# A nanobody against a Nostoc tetratricopeptide repeat protein

The target was a tetratricopeptide repeat protein from Nostoc: MAIRLTDTPKVPTLTAEDFFNQGLDKQKKGDLQGAITAYTEAIRLNPNFAPAYYNRGVVRTELGDKKGAITDLQQAADIFKQQGKIEDYQKALEIINQLQK

The starting nanobody, numbered sequentially along its chain: QVQLQESGGGLVQPGGSLRLSCAASGSDFFLLKMGWYRQAPGKQRELVAAITGNVLKNYADSVKGRFTISRDNAKNTVYLQMNSLKPEDTAVYYCTASDFFLMNGYWGQGTQVTVSS

In silico complex, binder last:
Amino acid sequence: MAIRLTDTPKVPTLTAEDFFNQGLDKQKKGDLQGAITAYTEAIRLNPNFAPAYYNRGVVRTELGDKKGAITDLQQAADIFKQQGKIEDYQKALEIINQLQK
Amino acid sequence: QVQLQESGGGLVQPGGSLRLSCAASGSDFFLLKMGWYRQAPGKQRELVAAITGNVLKNYADSVKGRFTISRDNAKNTVYLQMNSLKPEDTAVYYCTASDFFLMNGYWGQGTQVTVSS
Repeated sequence: MAIRLTDTPKVPTLTAEDFFNQGLDKQKKGDLQGAITAYTEAIRLNPNFAPAYYNRGVVRTELGDKKGAITDLQQAADIFKQQGKIEDYQKALEIINQLQK
Repeated sequence: QVQLQESGGGLVQPGGSLRLSCAASGSDFFLLKMGWYRQAPGKQRELVAAITGNVLKNYADSVKGRFTISRDNAKNTVYLQMNSLKPEDTAVYYCTASDFFLMNGYWGQGTQVTVSS
């Protein structure tokens, strides 16, 4: 009996957005380290995915990693500015300012 | 589609307290930022308080030390504890929330708070 490779279920290819949504779910459930891992994978798949940097920065703040949080929020701000998303750029700067006080 | 429902408004004497609640429905995703704006008659809508994630809180200078924002993620609900209320706190209070992934803003219908003798 031969087992054909085409008979195994295909594993769906996960996108940056899929990992971002996993991060949101983990963050809601209080799994902060899991959220960081998921947002990190979203960033690896799409290094211009500003929401992933933004949310990872918020989670890092909650974990006490102020320096890592500011780095992430600045990256999100830079991408939002490049994309012309001025309100989101300003939201990121507000949190950076709050963290530096 | 996210819908926000405020409650807890009413008439209170100066120095009194109220607790506003705002429940989000129509979504099972995390609302990263939730908050409260207010609008007094003839004035522009102004920020009162916002919370981003669970710990990043921002308050208008006029309410610092008197108002406290908090949230319950399991209920998708944000709260505003308002203490030491003054007549100048009289306004319609609006709940807000953001789905930051989609950059959408959501607003509630508002709840009246009246601080009067």

Nothing was measured at the bench; every structure and every effect on binding was computed.

## The aromatic residues of CDR3 and CDR1

The first mutant changed phenylalanine 101 to glycine in CDR3, and the predicted verdict was an equivalent binder. The ring had rested against the target's Glu17, Phe20 and Phe49, whereas glycine only grazed its Asp88. Those ring contacts were apparently dispensable, but the starting design remained the parent.

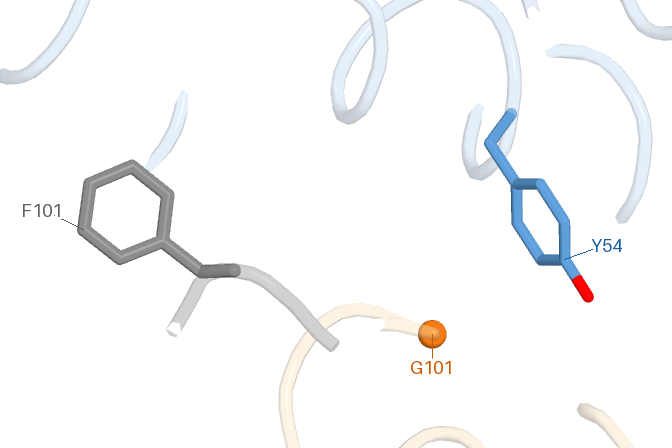
Phenylalanine 101 (gray) to glycine (orange) near target Tyr54 (blue), with the old binder laid onto the new pose. Throughout, dashed lines are the polar contacts of just the one model drawn; the discussion ignores those that don't recur across predictions.

Binding was evaluated for phenylalanine 30 to tryptophan with phenylalanine 100 to isoleucine, which hurt it badly in the model. In CDR1, Phe30 had lain against the target's Leu24, Gln27 and Lys28, while Phe100 met its Tyr54, Phe80 and Asp88. The mutant could not be placed reliably, and neither mutation could be blamed alone.

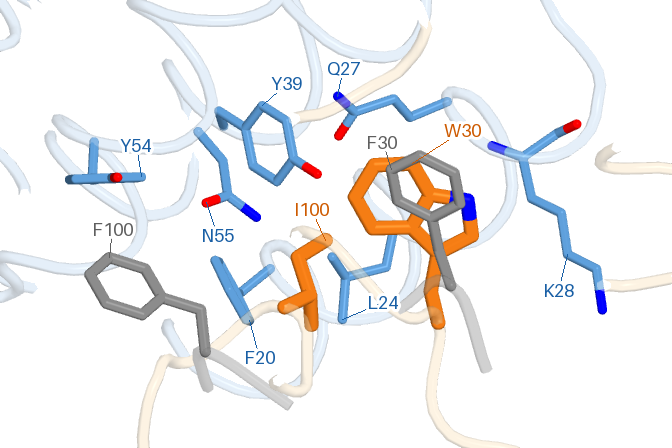
Phenylalanine 30 to tryptophan and phenylalanine 100 to isoleucine, overlaid on the parent's pose near target Leu24, Gln27 and Tyr54.

## CDR2 and the flanking loops

Asparagine 54 to proline, in CDR2, seemed to hurt predicted binding severely. Asn54 had hydrogen-bonded to the target's Glu62, partly through backbone, and the mutant had no dependable pose. Proline lacks both an amide hydrogen and a polar side chain, so it probably could not hold that carboxylate.

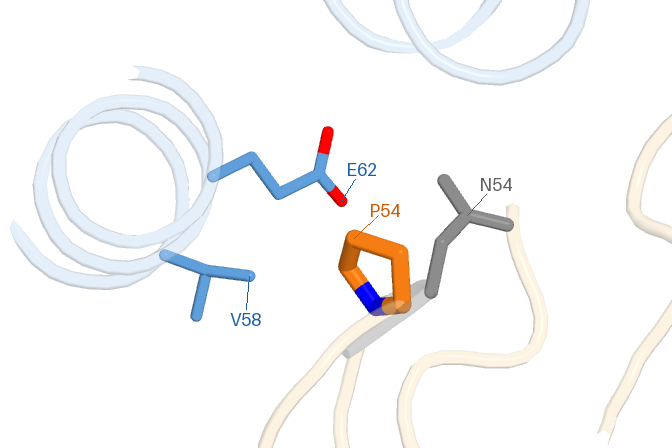
Asparagine 54 to proline, beside target Val58 and Glu62.

For phenylalanine 30 to tryptophan with leucine 32 to asparagine, the prediction was a greatly impaired binder. Leu32 had covered the target's Tyr54 and Val58, so the pair enlarged one hydrophobic CDR1 contact and made another polar. No trustworthy complex emerged to show which mattered.

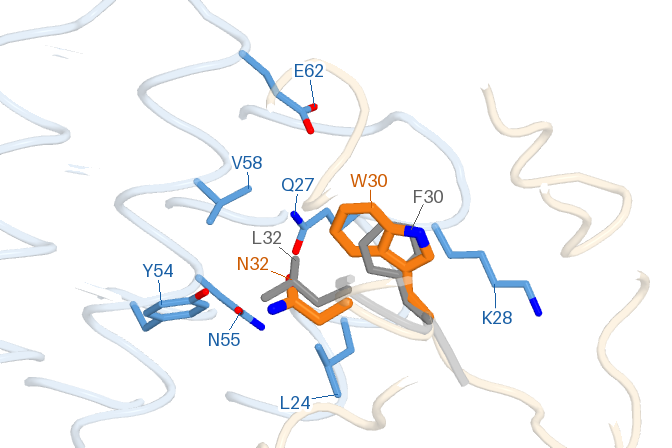
Phenylalanine 30 to tryptophan and leucine 32 to asparagine, with target Leu24, Gln27, Tyr54 and Val58.

Leucine 31 to phenylalanine was evaluated with lysine 57 to threonine, and modelled binding fell sharply. Leu31 in CDR1 had made no lasting contact, while Lys57 in CDR2 had a backbone hydrogen bond to the target's Gln98. The mutant's placement was uncertain, leaving the loss unexplained.

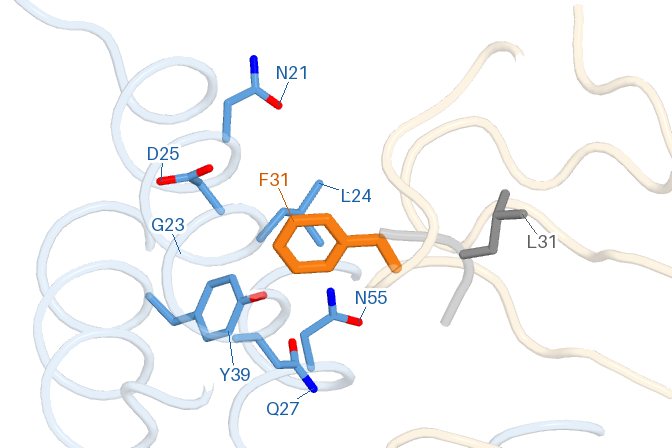
Leucine 31 to phenylalanine, overlaid on the parent's pose near target Asn21, Leu24 and Gln27.

## The tip of CDR3

Phenylalanine 101 to arginine appeared very harmful to predicted binding, and no convincing pose was found. Since glycine had been tolerated, losing the ring was an unlikely cause. More plausibly, a long, charged side chain was unwelcome beside the target's Phe20 and Phe49, even with its Glu17 nearby.

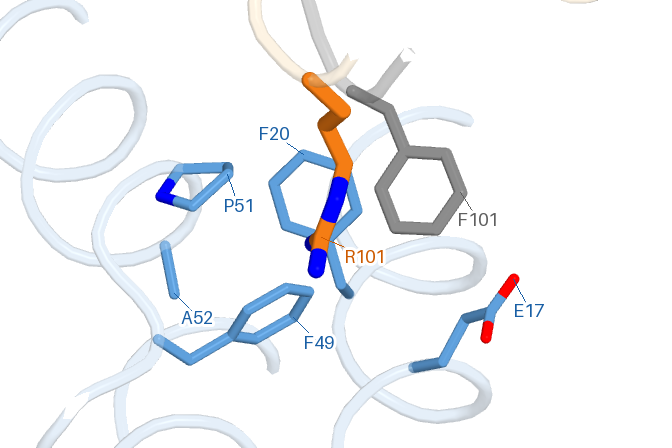
Phenylalanine 101 to arginine, overlaid on the parent's pose near target Glu17, Phe20 and Phe49.

The next mutant combined asparagine 58 to lysine, phenylalanine 100 to isoleucine and glycine 105 to lysine; the computed verdict was a far poorer binder. Of these positions, only 100 had consistently touched the target. The added positive charge may have contributed, but without a reliable pose this remained a guess.

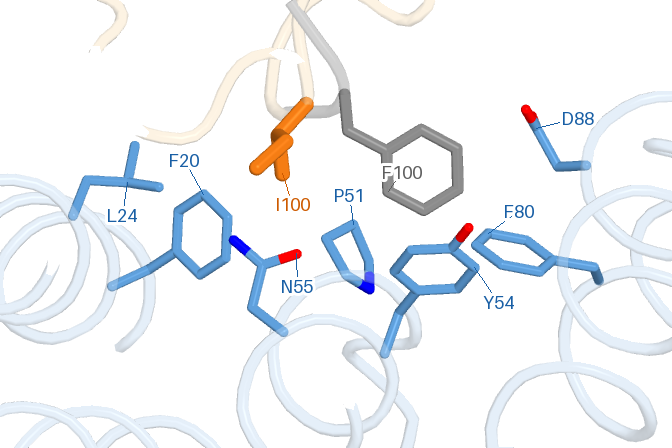
Phenylalanine 100 to isoleucine, overlaid on the parent's pose among target Tyr54, Phe80 and Asp88.

Binding was evaluated for phenylalanine 100 to isoleucine with methionine 103 to serine, which helped it in the model. Ile100 settled on the target's Phe20 and Leu24, a suitably nonpolar surface, instead of its Tyr54, Phe80 and Asp88. Met103 had leaned on target Asp88, whereas serine only brushed that residue and neighbouring Glu87. A small hydroxyl may suit this acidic edge, though neither mutation was tested alone. This mutant became the parent.

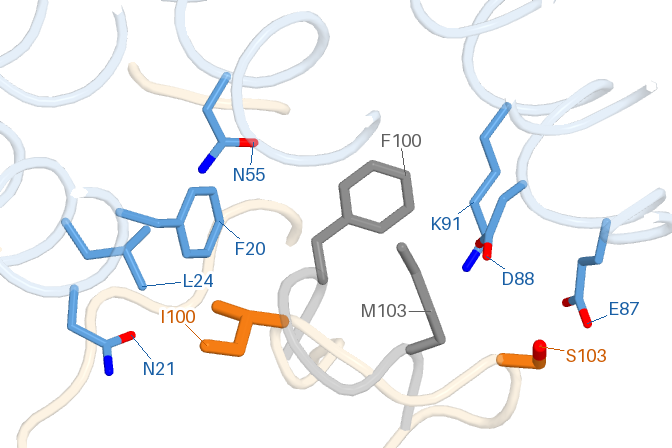
Phenylalanine 100 to isoleucine and methionine 103 to serine, with target Phe20, Leu24, Glu87 and Asp88.

## CDR2 at the target's Glu62

Asparagine 54 to serine seemed to help predicted binding and was carried forward. Serine kept the hydrogen bonding to the target's Glu62, backbone bond included, without pressing against it as asparagine had. Meanwhile, the binder's Ile100 moved from the target's Phe20 and Leu24 to its Tyr54, Phe80 and Asp88. Taken with the proline result, this suggested that position 54 needed a compact hydrogen-bond donor.

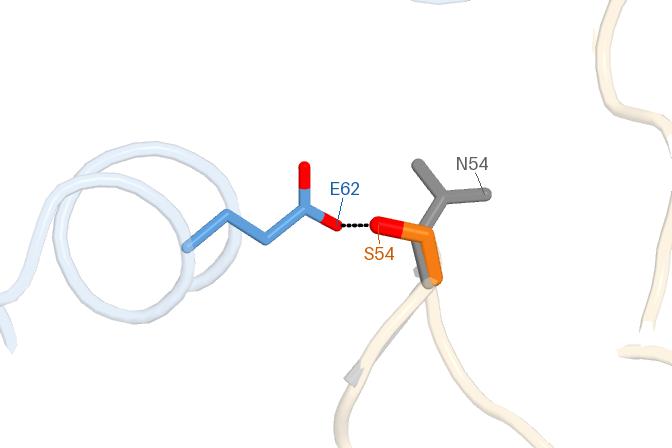
Asparagine 54 to serine, beside target Glu62.

## CDR1 and its neighbours across the helices

For phenylalanine 30 to tryptophan, leucine 32 to asparagine and leucine 56 to isoleucine together, the prediction was a much weaker binder. Trp30 kept the target's Gln27 and Lys28 but lost its Leu24, and Asn32 traded packing against target Tyr54 for a hydrogen bond to the adjacent Asn55. Ile56 retained leucine's partners, while CDR3 lost some packing. Reduced hydrophobic contact was a plausible cause, though no single mutation could be held responsible.

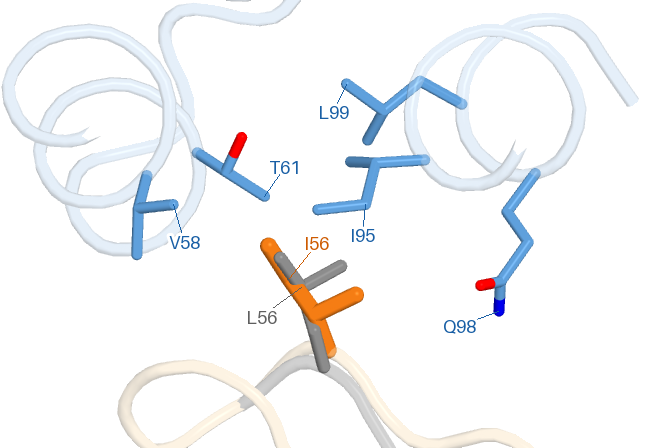
Leucine 56 to isoleucine, among target Val58, Thr61 and Ile95.

Phenylalanine 30 to tryptophan and leucine 32 to asparagine were then evaluated as a pair on this parent, and greatly hurt modelled binding. Of phenylalanine's partners, Trp30 kept only target Gln27, and Asn32 hydrogen-bonded to target Tyr54 instead of covering it. A salt bridge appeared between binder Lys33 and target Glu94, but apparently could not offset the lost packing, which included CDR2's hold on target Val58.

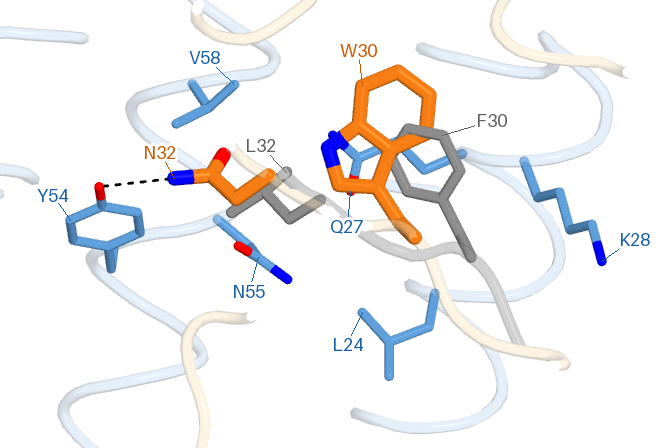
Phenylalanine 30 to tryptophan and leucine 32 to asparagine, with target Gln27, Tyr54 and Asn55.

Phenylalanine 30 to tyrosine, leucine 32 to valine and valine 55 to histidine together looked very damaging to predicted binding. The original residues had touched the target around Leu24, at Tyr54 and at Glu62, respectively. The mutant found no well-defined position, so the contacts offered no explanation.

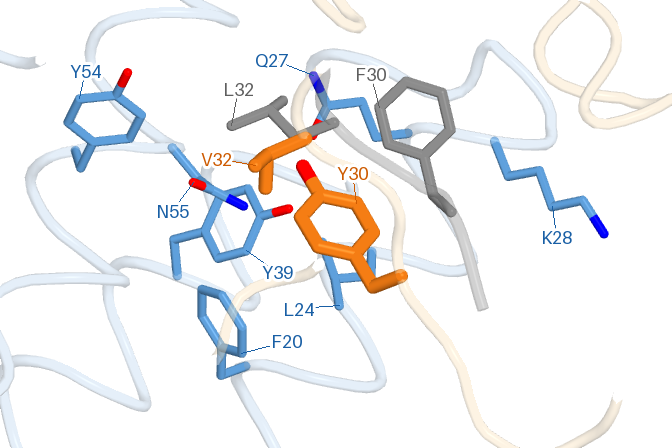
Phenylalanine 30 to tyrosine and leucine 32 to valine, overlaid on the parent's pose near target Leu24, Lys28 and Tyr54.

For aspartate 28 to leucine, the computed verdict was a severely impaired binder. This CDR1 aspartate had shared a backbone hydrogen bond with the target's Lys28, and the mutant could not be positioned with confidence. Leucine may have removed a favorable charge near that lysine or changed the loop's shape.

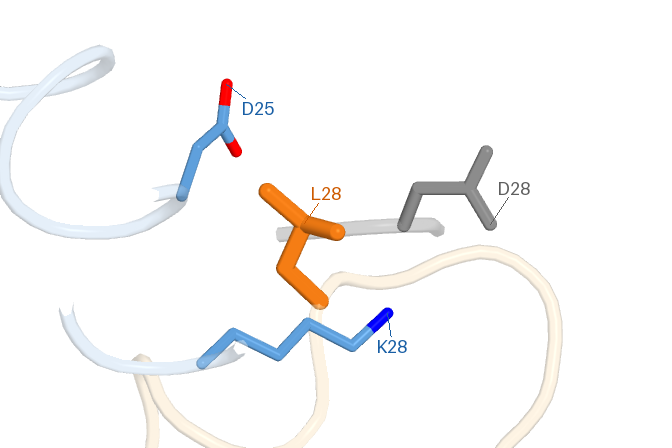
Aspartate 28 to leucine, overlaid on the parent's pose near target Asp25 and Lys28.

Binding was evaluated for phenylalanine 30 to tryptophan, leucine 32 to asparagine and serine 98 to aspartate, which together helped it greatly in the model. Ser98 in CDR3 had lacked a stable partner, but Asp98 formed a salt bridge with the target's Lys91. Trp30 matched phenylalanine's coverage of target Leu24, Gln27 and Lys28. Asn32 left the target's Tyr54 to hydrogen-bond with its Gln27 and Asn55 and rest against its Val58. Binder Lys33 also paired with target Glu94, although the binder's Asp28 and Lys57 lost their backbone hydrogen bonds.

The same CDR1 pair had fared far worse on the same parent, so Asp98 made the difference, perhaps by holding the nanobody where those side chains could fit. Whether it would have helped alone was not tested. All three mutations passed into the new parent.

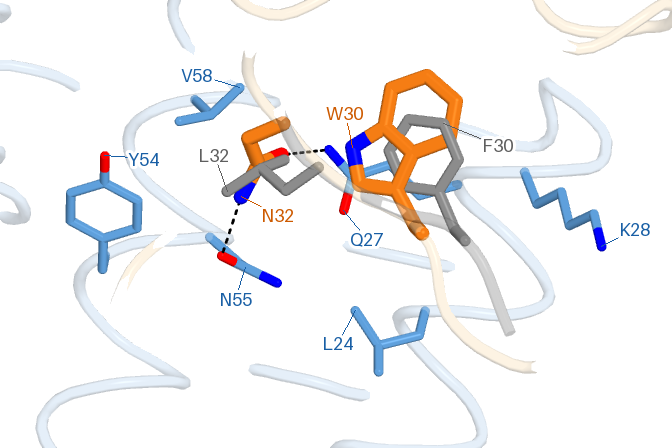
Phenylalanine 30 to tryptophan and leucine 32 to asparagine, with target Leu24, Gln27, Lys28, Asn55 and Val58.

## CDR2 and CDR3 along the target's C-terminal helix

Leucine 56 to isoleucine, asparagine 58 to lysine and phenylalanine 101 to alanine seemed to hurt predicted binding badly. Ile56 exchanged the target's Gln98 for its Val58, and Lys58 reached target Glu94 in a salt bridge, where asparagine had only skimmed Gln98. In this parent, Phe101 had lain against the target's Pro51, Phe80, Lys85 and Asp88, with a backbone hydrogen bond to Asp88; alanine touched only its Phe20. The new charge pair evidently did not compensate for the other changes.

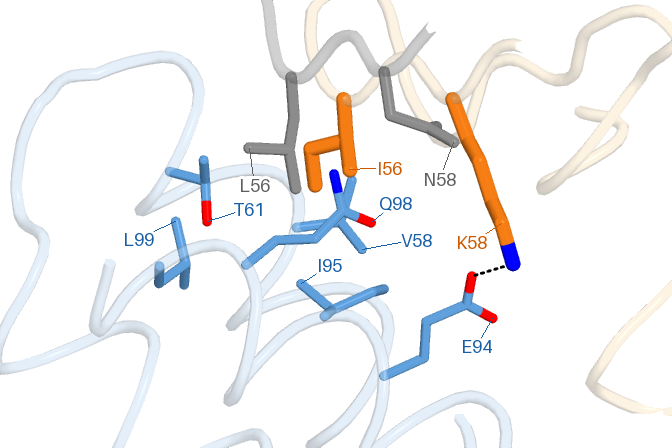
Leucine 56 to isoleucine and asparagine 58 to lysine, with target Val58, Glu94, Ile95 and Gln98.

For leucine 56 to isoleucine alone, the prediction was a greatly impaired binder. The side chain kept the target's Thr61 and Ile95 but again shifted from its Gln98 to its Val58. Binder Asn32 lost its contacts with target Gln27 and Val58, and binder Val55 lost its backbone hydrogen bond to target Glu62. Isoleucine branches closer to the backbone, and may have displaced these neighbours.

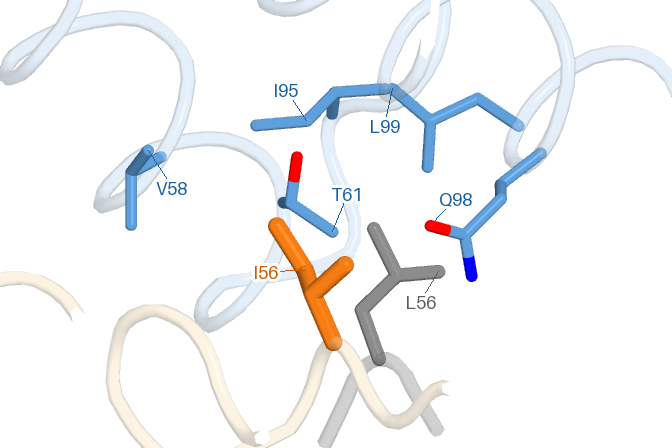
Leucine 56 to isoleucine, among target Val58, Thr61, Ile95 and Gln98.

Threonine 52 to valine was evaluated with phenylalanine 101 to alanine, and modelled binding dropped steeply. Valine kept threonine's contacts with the target's Val58 and Ile95, whereas alanine again gave up the ring's partners for target Phe20. The binder's Asp99 and Leu102 also lost their backbone hydrogen bonds to target Lys91. The ring, dispensable at the start, may have come to brace CDR3 in its new setting, though loss of the threonine hydroxyl could also have mattered.

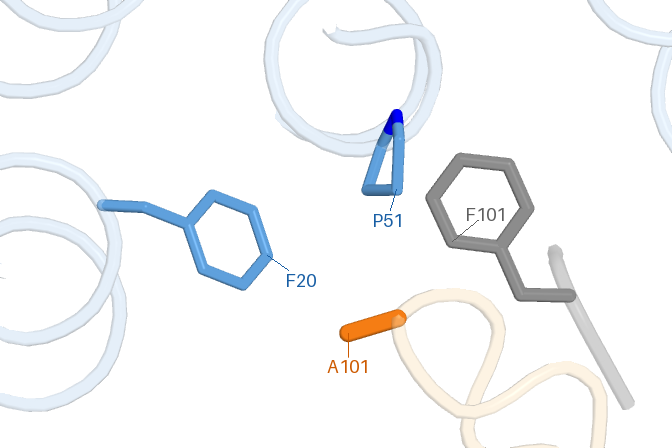
Phenylalanine 101 to alanine near target Phe20 and Pro51, with the old binder laid onto the new pose.

## The whole interface

The best design carried Trp30, Asn32, Ser54, Asp98, Ile100 and Ser103, and was predicted to bind far better than the starting nanobody, with a confidently modelled interface.

Its sequence was: QVQLQESGGGLVQPGGSLRLSCAASGSDFWLNKMGWYRQAPGKQRELVAAITGSVLKNYADSVKGRFTISRDNAKNTVYLQMNSLKPEDTAVYYCTADDIFLSNGYWGQGTQVTVSS

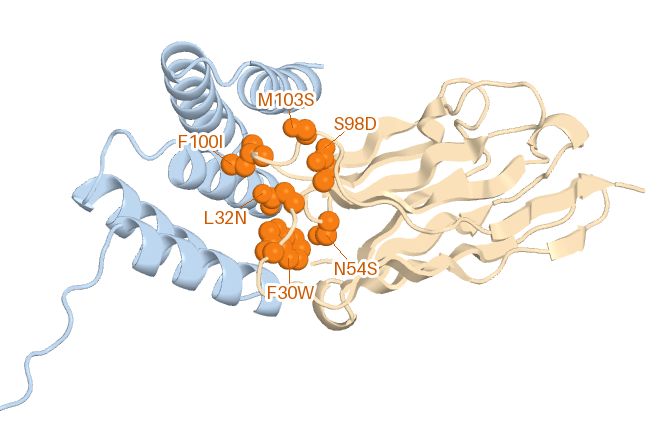
The final complex, with the target pale blue, the binder pale orange and the side chains that differ from the start as orange spheres.

The predictions favored a binder that combined hydrophobic packing across the helices with well-placed polar anchors. In CDR3, that meant aspartate at 98 facing target Lys91, and a hydrophobic residue at 100 against target Tyr54 and Phe80, where isoleucine helped alongside serine at 103. In the final pose, the ring at 101 also looked worth keeping. In CDR2, the model preferred a small hydrogen-bond donor at 54 for target Glu62, and leucine at 56 against target Thr61 and Ile95. In CDR1, it favored an aromatic residue at 30 over target Leu24 and lysine at 33 opposite target Glu94, with the Trp30 and Asn32 pair succeeding only when Asp98 was present.

The predictions argued against proline at binder position 54, arginine at 101, leucine at 28 and even the conservative isoleucine at 56. They also cautioned against trusting a new salt bridge when the surrounding packing and hydrogen bonds were lost.